# Substitutions in a minibinder against a PadR-family domain

Target sequence: MLPSQMMKGILDNCILIVIAQEDTYGYDISQKLKSYGFSDISEGTIYPLLLRLEKNGCINSEFRKSASGPNRKYYTITKAGHLEIQDFMKHWKELQQGVAAVMGGYAYES

Starting binder sequence: SREELEPILQEFLYRVMEPLDPGDPDVAYLSRAIGFSALDALDAEDDEEVRKALKKVRKLAKKLKKKGHEEVARIIAEQADIVERYLDEN

The two are predicted to dock like this:
Amino acid sequence: MLPSQMMKGILDNCILIVIAQEDTYGYDISQKLKSYGFSDISEGTIYPLLLRLEKNGCINSEFRKSASGPNRKYYTITKAGHLEIQDFMKHWKELQQGVAAVMGGYAYES
Amino acid sequence: SREELEPILQEFLYRVMEPLDPGDPDVAYLSRAIGFSALDALDAEDDEEVRKALKKVRKLAKKLKKKGHEEVARIIAEQADIVERYLDEN
């Protein structure tokens, strides 16, 4: 199990990336994350993260009327949200390279 | 201690958000405001700021009561009371 602090930062950016690809709502985000392999994610986990992202200025929210379904709270990404994604992707690449180097040492010795 | 307080404030955040549907337009503004105040408590650096955030949560719960959401308002106010009692005892 990943440390909870690390998982929160990862999930925040995964949520941002989903929203950056298209404006969407909380249930859709949770379903998309599950389809990518985050099987332990619950809607209870998603809503507090969306709230924090909004409070930090990375996303905005608005209600959109639907002709055929319930009105839903949609999220849109901000400029600050895009910058956060770029920073995350840079640091993630650095982490992947470091972990790969360490793991290469294990494979050589085993 | 701060180490013990953080999980209590995490639980507080989830407990005050649980009875509210952030997608329900009738309560959306208050739900967002309550969540922001709970996050302020979680991010607070000292007990005084936590108490300030709890006061905001109680004020918003009163607004929920005025809108006809009395049971939800009671639950949220009770969660603020739980945190306040912890602060008073520690």
């Amino acid at each position: 199990m990943l440390p909870s602090q690390m998982m929160k930062g990862i999930l925040d950016n995964c949520i941002l990336i989903v929203i950056a690809q298209e404006d969407t709502y909380g249930y859709d985000i949770s379903q998309k994350l599950k389809s990518y392999g985050f099987s332990d994610i619950s809607e209870g986990t998603i809503y507090p993260l969306l709230l924090r992202l909004e409070k930090n200025g990375c996303i905005n929210s608005e209600f959109r009327k639907s002709a055929s379904g319930p009105n839903r709270k949609y999220y849109t990404i901000t400029k600050a949200g895009h910058l956060e994604i770029q920073d995350f992707m840079k640091h993630w690449k650095e982490l992947q390279q470091g972990v790969a180097a360490v793991m290469g040492g294990y494979a050589y010795e085993s | 201690s701060r180490e013990e307080l953080e999980p209590i404030l995490q639980e507080f955040l989830y407990r005050v958000m649980e009875p509210l549907d952030p997608g329900d337009p009738d309560v959306a503004y208050l739900s967002r405001a309550i969540g922001f105040s709970a996050l302020d408590a979680l991010d607070a650096e000292d007990d005084e700021e936590v108490r300030k955030a709890l006061k905001k949560v109680r004020k918003l719960a009163k607004k929920l009561k005025k809108k006809g959401h009395e049971e939800v308002a009671r639950i949220i106010a009770e969660q603020a009371d739980i945190v306040e009692r912890y602060l008073d005892e520690n």

The target is the N-terminal domain-containing protein of a PadR transcription regulator from Bacillota, and the binder has 90 residues. The site includes a helical surface of the target, with Y47, P48 and L51 near the charged E43, R52, E54 and K55. It extends onto strand residues S61 to F63, R72, K73 and Y75, and loop residues P70 and N71.

All structures and substitution effects described here are computed rather than measured. Substitutions are made in the binder, and each design is compared with the parent sequence, meaning the best one so far. The first parent is the starting binder, which has no reliably modelled binding mode.

## Design 1: L42->T

L42->T is predicted to be neutral. The smaller, polar threonine in the binder's second helix only grazes target R52, and the parent offers no dependable interface for comparison. The substitution is not kept.

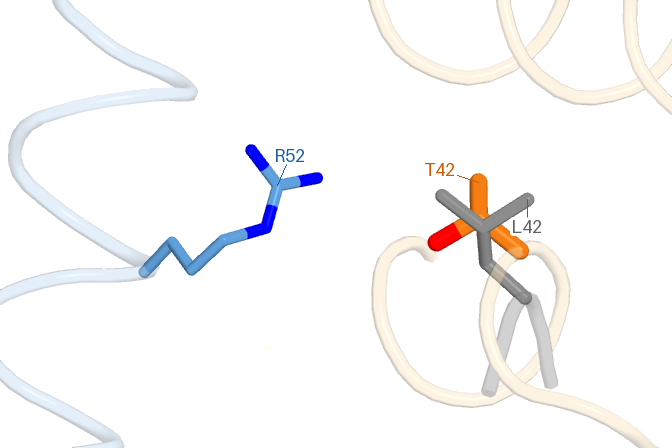
L42->T near target R52, with the old side chain in gray, the new one in orange and target residues in blue. The close-ups each come from a single predicted structure, whose polar contacts are dashed; a bond that most other predictions lack is treated as absent in the text.

## Design 2: R32->I/L42->F

This pair is predicted to be deleterious. Both substitutions add hydrophobic surface to the second helix, but neither parent nor variant docks convincingly, so contacts cannot explain the decline. The starting binder remains the parent sequence.

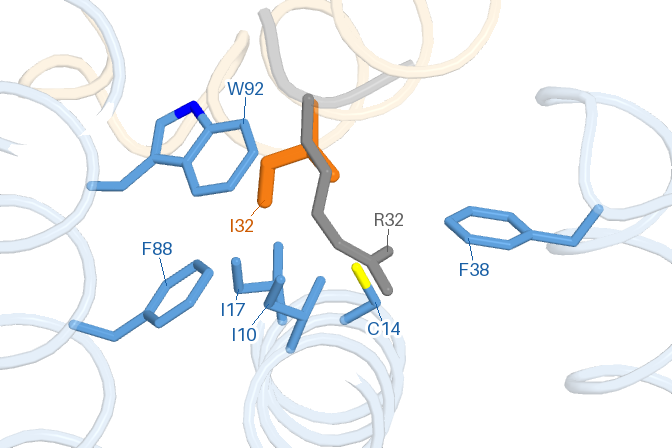
R32->I with target I10, C14, I17, F38, F88 and W92, the old binder superposed on the new pose.

## Design 3: P22->Y/D24->L

P22->Y/D24->L is predicted to be beneficial. In the loop following the binder's first helix, Y22 now lies against target R72, while L24 makes glancing contact with target F63. An aromatic ring suits the long, flat-ended arginine side chain, and leucine is a more natural neighbour for phenylalanine than aspartate is. Either change may help to settle the binder, and both enter the parent sequence.

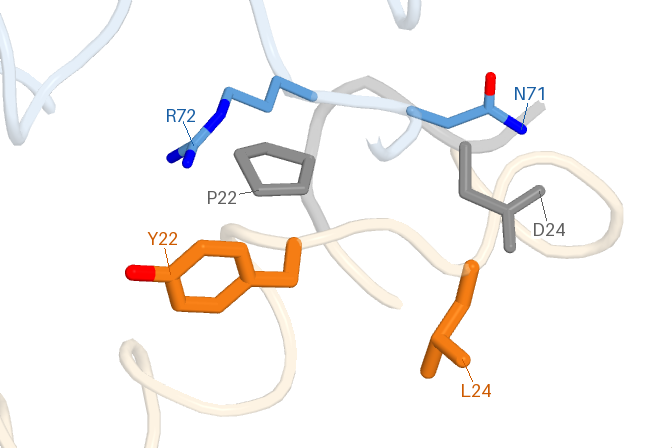
P22->Y/D24->L with target N71 and R72, the old binder superposed on the new pose.

## Design 4: A28->G/F36->Y

The predicted effect of these second-helix substitutions is neutral. G28 gives up the contact that alanine makes with target F63. Y36 still packs against target L51 and K55, but meets E54 through a hydrogen bond in place of packing. Binder Y22 also gains a hydrogen bond to target R72. Gains and losses may cancel, and the parent is unchanged.

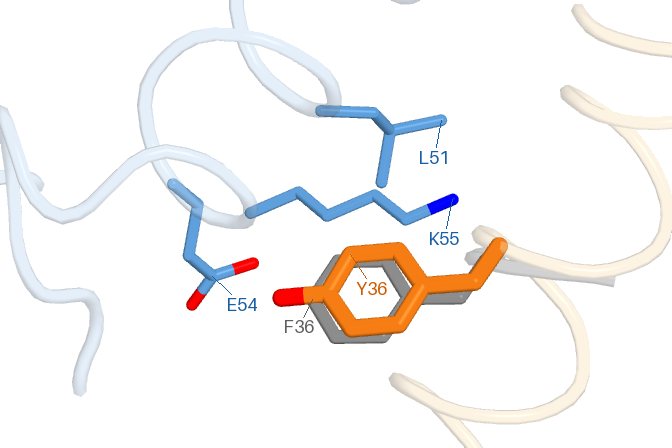
F36->Y with target L51, E54 and K55.

## Design 5: L13->W/L42->F

L13->W/L42->F is predicted to be strongly deleterious. In the parent, L13 of the first helix rests on target P48 and L51, and binder L42 also touches P48. With aromatics at both positions, the model no longer places the binder reliably. The rings may be too large for this patch, although their separate effects are unknown. Both leucines stay.

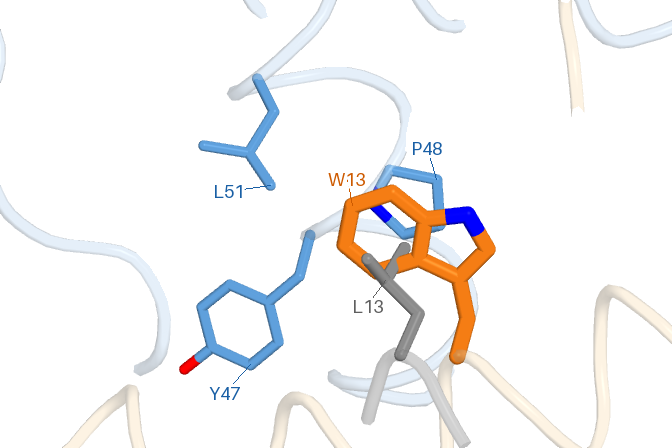
L13->W with target Y47, P48 and L51.

## Design 6: D21->E/A28->I

Together, D21->E and A28->I are predicted to be beneficial. At the end of the first helix, E21 retains packing on target Y47 and a backbone hydrogen bond with K73. The longer side chain also packs against K73 and hydrogen-bonds to Y75 instead of Y47. I28 covers target E62 as well as F63.

The binder loop engages more fully too: Y22 hydrogen-bonds to target R72, G23 pairs with the backbone of N71, and L24 packs on F63. A closer fit along the target strands is a plausible reason for the gain. The pair is carried forward.

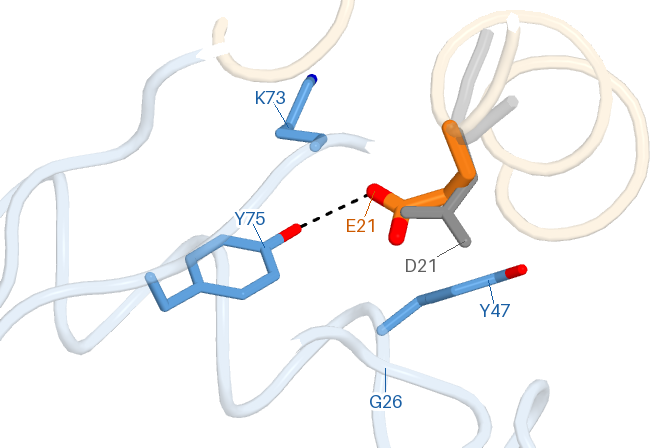
D21->E with target G26, Y47, K73 and Y75.

## Design 7: M17->H/Y22->Q

This design is predicted to be deleterious. H17 contacts target Y47 and L51 as methionine does, though it is more polar and less flexible. Q22 only brushes target P70 and N71, losing the tyrosine's packing and hydrogen bond with R72. Binder G23 loses its backbone bond, and binder E21 shifts from target K73 and Y75 to a hydrogen bond with Y47, close to the like-charged E43. A loosened loop may contribute, and neither substitution is retained.

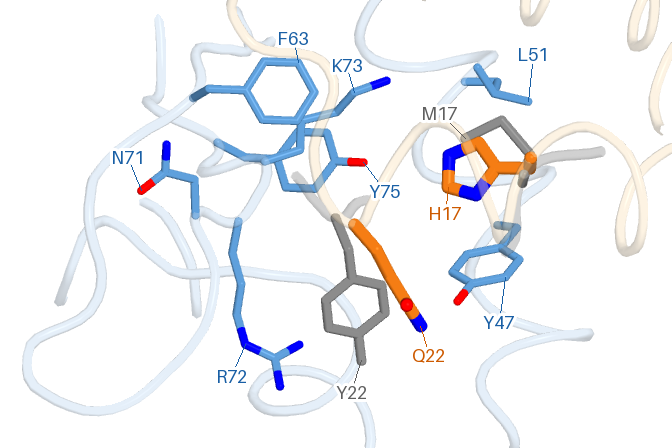
M17->H/Y22->Q with target Y47, L51, F63, N71, R72, K73 and Y75.

## Design 8: L20->I/R32->K

Though chemically conservative, L20->I/R32->K is predicted to be deleterious. Binder residue 20 only skims the target in either form. K32 keeps the salt bridge to target E54 and the hydrogen bond to the S61 backbone, but lacks arginine's additional bond to S61. The bonds from binder G23 to target N71 and binder S31 to target K73 also disappear. Arginine's branched donor group may serve this site better, but its role is not isolated. The parent stands.

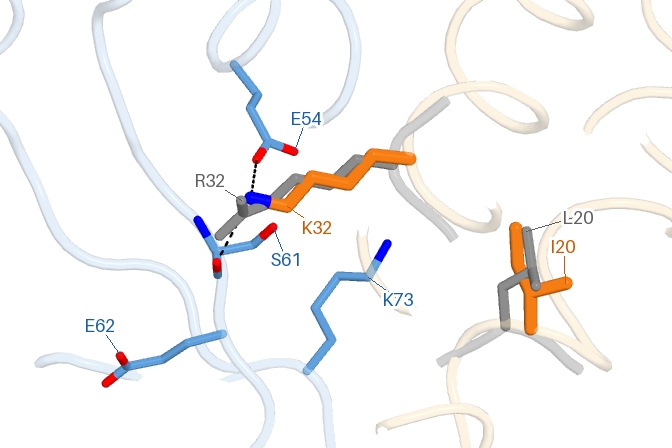
L20->I/R32->K with target E54, S61, E62 and K73.

## Design 9: I28->W

On its own, I28->W is predicted to be deleterious. Tryptophan keeps contact with target F63 and reaches S61 and K73 in place of E62. However, binder L24 leaves F63, and binder G23 and S31 lose their hydrogen bonds to the target. The indole probably crowds out these neighbouring contacts, and isoleucine is kept.

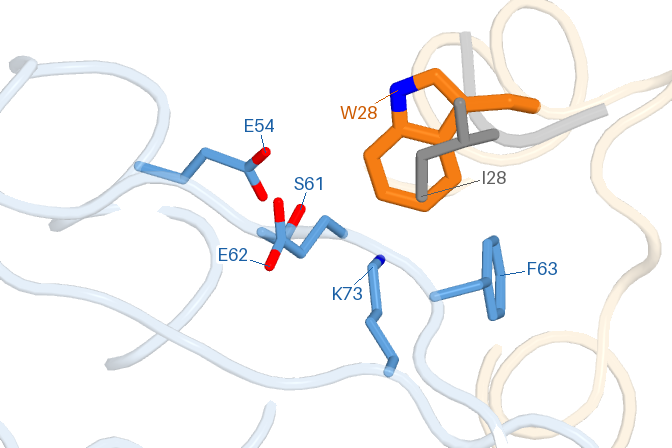
I28->W with target E54, S61, E62, F63 and K73.

## Design 10: E18->Q/E21->Y

A deleterious effect is predicted for E18->Q/E21->Y. Binder E18 has only marginal contact with target Y47, and Q18 has no consistent contact. Y21 packs on Y47 but loses the glutamate's interactions with target K73 and Y75, including the backbone bond. Binder L13, Y14 and Y22 each lose an interaction too, suggesting that the first helix sits less well. The pair is discarded.

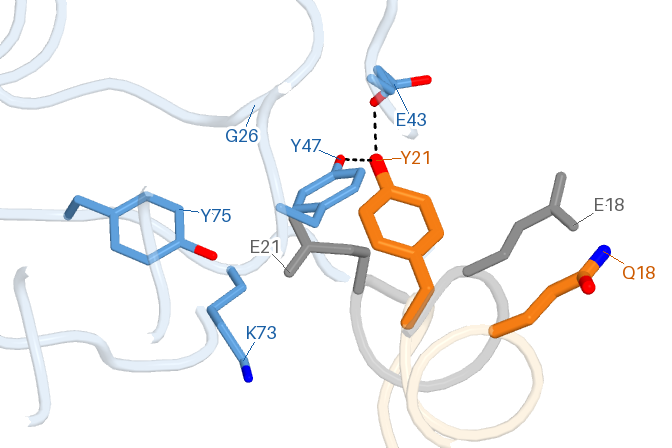
E18->Q/E21->Y with target G26, E43, Y47, K73 and Y75.

## Design 11: L39->Y

L39->Y is predicted to be deleterious. Both side chains pack from the second helix onto target P48, L51 and R52, but with tyrosine the salt bridge between binder D43 and target R52 is lost. The larger ring may disturb that arginine while reaching no new partner. The parent keeps L39.

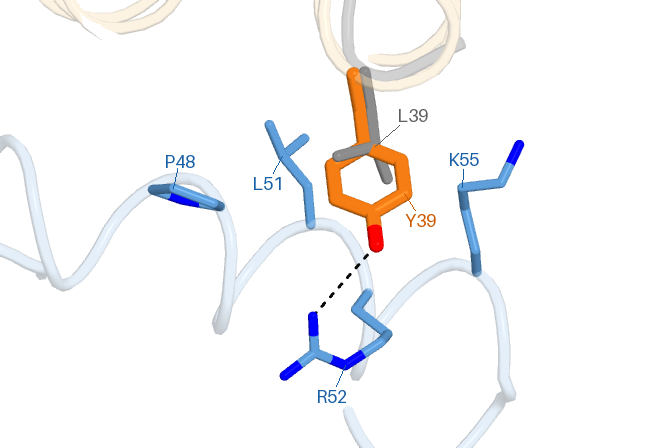
L39->Y with target P48, L51, R52 and K55.

## Design 12: L13->D

The prediction for L13->D is strongly deleterious. Leucine's packing on target P48 and L51 gives way to a model with no well-defined binding mode. A short, charged side chain is probably costly to bury against these nonpolar residues, and the substitution is rejected.

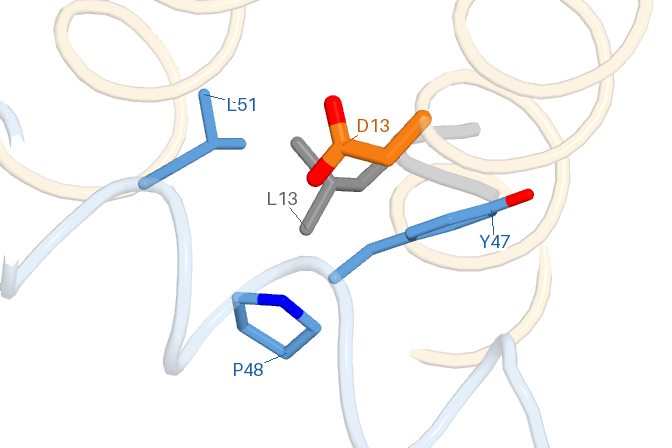
L13->D with target Y47, P48 and L51, the variant superposed on the earlier design's pose.

## Design 13: L13->K

L13->K is also predicted to be strongly deleterious. Despite its aliphatic stem, lysine does not sustain the docking seen with leucine on target P48 and L51. Since either charge has this effect, the position appears to need a nonpolar side chain. L13 remains.

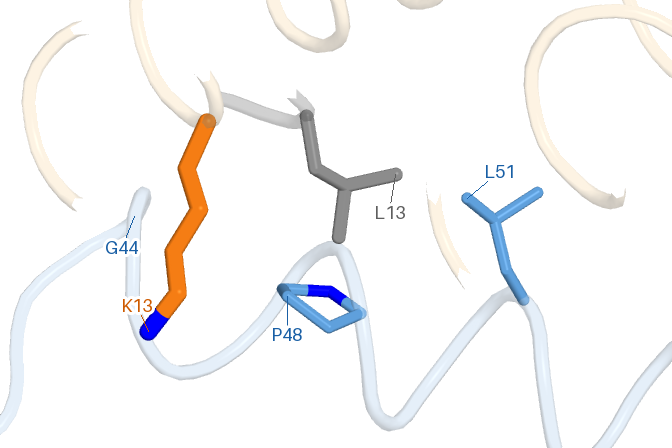
L13->K with target G44, P48 and L51.

## Design 14: P25->E

P25->E is predicted to be strongly beneficial. In the binder loop, glutamate preserves proline's packing on target F63 and adds both packing and a hydrogen bond with N71, although binder E21 no longer packs on target K73. Its methylene groups can lie against the ring while its polar end remains available for bonding. Removing proline may also let the loop adjust. This design becomes the parent sequence.

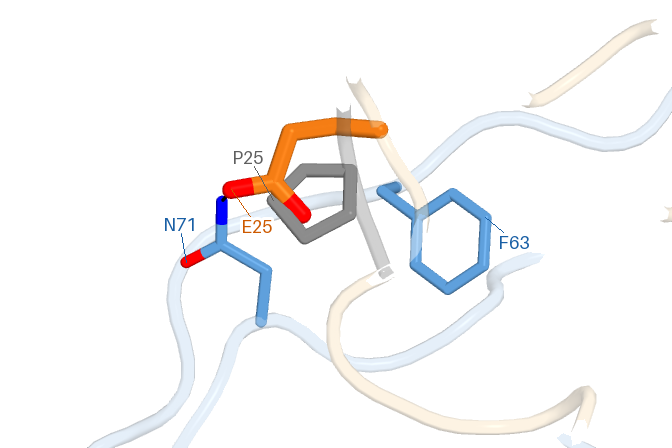
P25->E with target F63 and N71.

## Design 15: Y14->L/Y22->D

Replacing these two tyrosines is predicted to be deleterious. L14 in the first helix keeps contact with target E43 and Y47 but no longer covers G44. D22 still touches target P70 and forms a salt bridge with R72, replacing the ring's packing and hydrogen bond there. The new charge pair evidently does not offset the combined loss of aromatic surface, and both tyrosines stay.

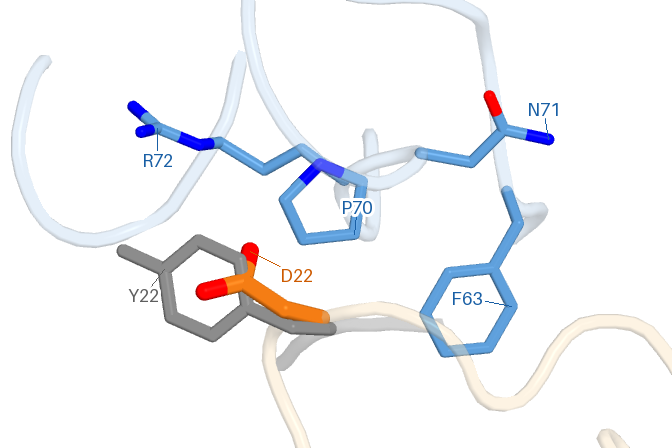
Y22->D with target F63, P70, N71 and R72.

## Design 16: L20->F/F36->Y

L20->F/F36->Y is predicted to be strongly deleterious. F20, like leucine, makes only faint contact with target F63 and K73, while Y36 again trades packing on target E54 for a hydrogen bond. Binder L13 gains contact with target Y47, but binder M17, L24 and I28 lose packing on target Y47, F63 and E62, respectively. Because F36->Y is part of the neutral design 4, bulk at position 20 is the likelier cause, though that comparison involves a different parent. Neither change is kept.

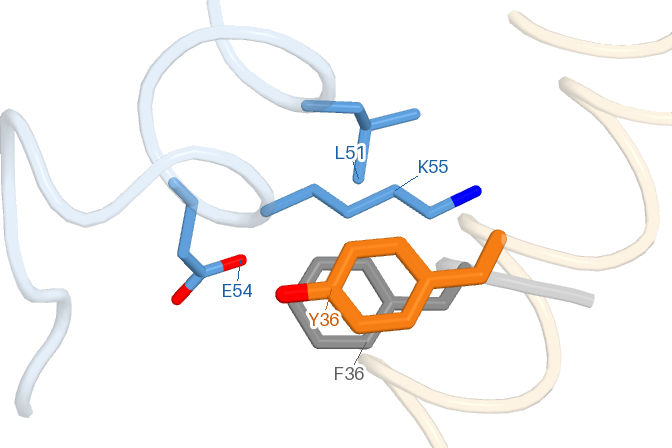
F36->Y with target L51, E54 and K55.

## Final sequence and site preferences

The best sequence overall is design 14, which carries P22->Y/D24->L, D21->E/A28->I and P25->E. It is predicted to be far better than the starting binder, with a well-defined modelled interface.

Final binder sequence: SREELEPILQEFLYRVMEPLEYGLEDVIYLSRAIGFSALDALDAEDDEEVRKALKKVRKLAKKLKKKGHEEVARIIAEQADIVERYLDEN

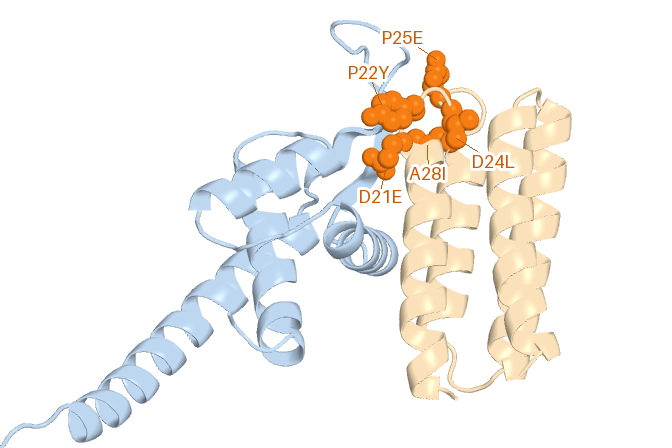
The final complex, with the target in pale blue, the binder in pale orange and side chains that differ from the start as orange spheres.

On the target's helical patch around Y47, P48 and L51, the predictions favor nonpolar packing from binder L13, Y14, M17, F36, L39 and L42. Leucine is preferred at 13 over either charge, and at 39 over tyrosine. Around this patch, binder R32, D40 and D43 form salt bridges with target E54, K55 and R52, respectively.

Along the target's strands and loop, the predictions favor an aromatic at binder position 22 against P70 and R72, medium-sized aliphatics at 24 and 28 against F63, and glutamate at 25 reaching N71. Binder E21 and G23 supply backbone hydrogen bonds to target K73 and N71, supported by bonds from binder S31 to K73 and binder R32 to S61.

The models disfavor charge at 13 and large rings at 28 and 39. Less certainly, because these are tested only in pairs, they also disfavor aromatics at 13, 20, 21 and 42 and small polar replacements for Y22. A new contact appears most useful when it leaves the neighbouring packing and hydrogen bonds largely intact.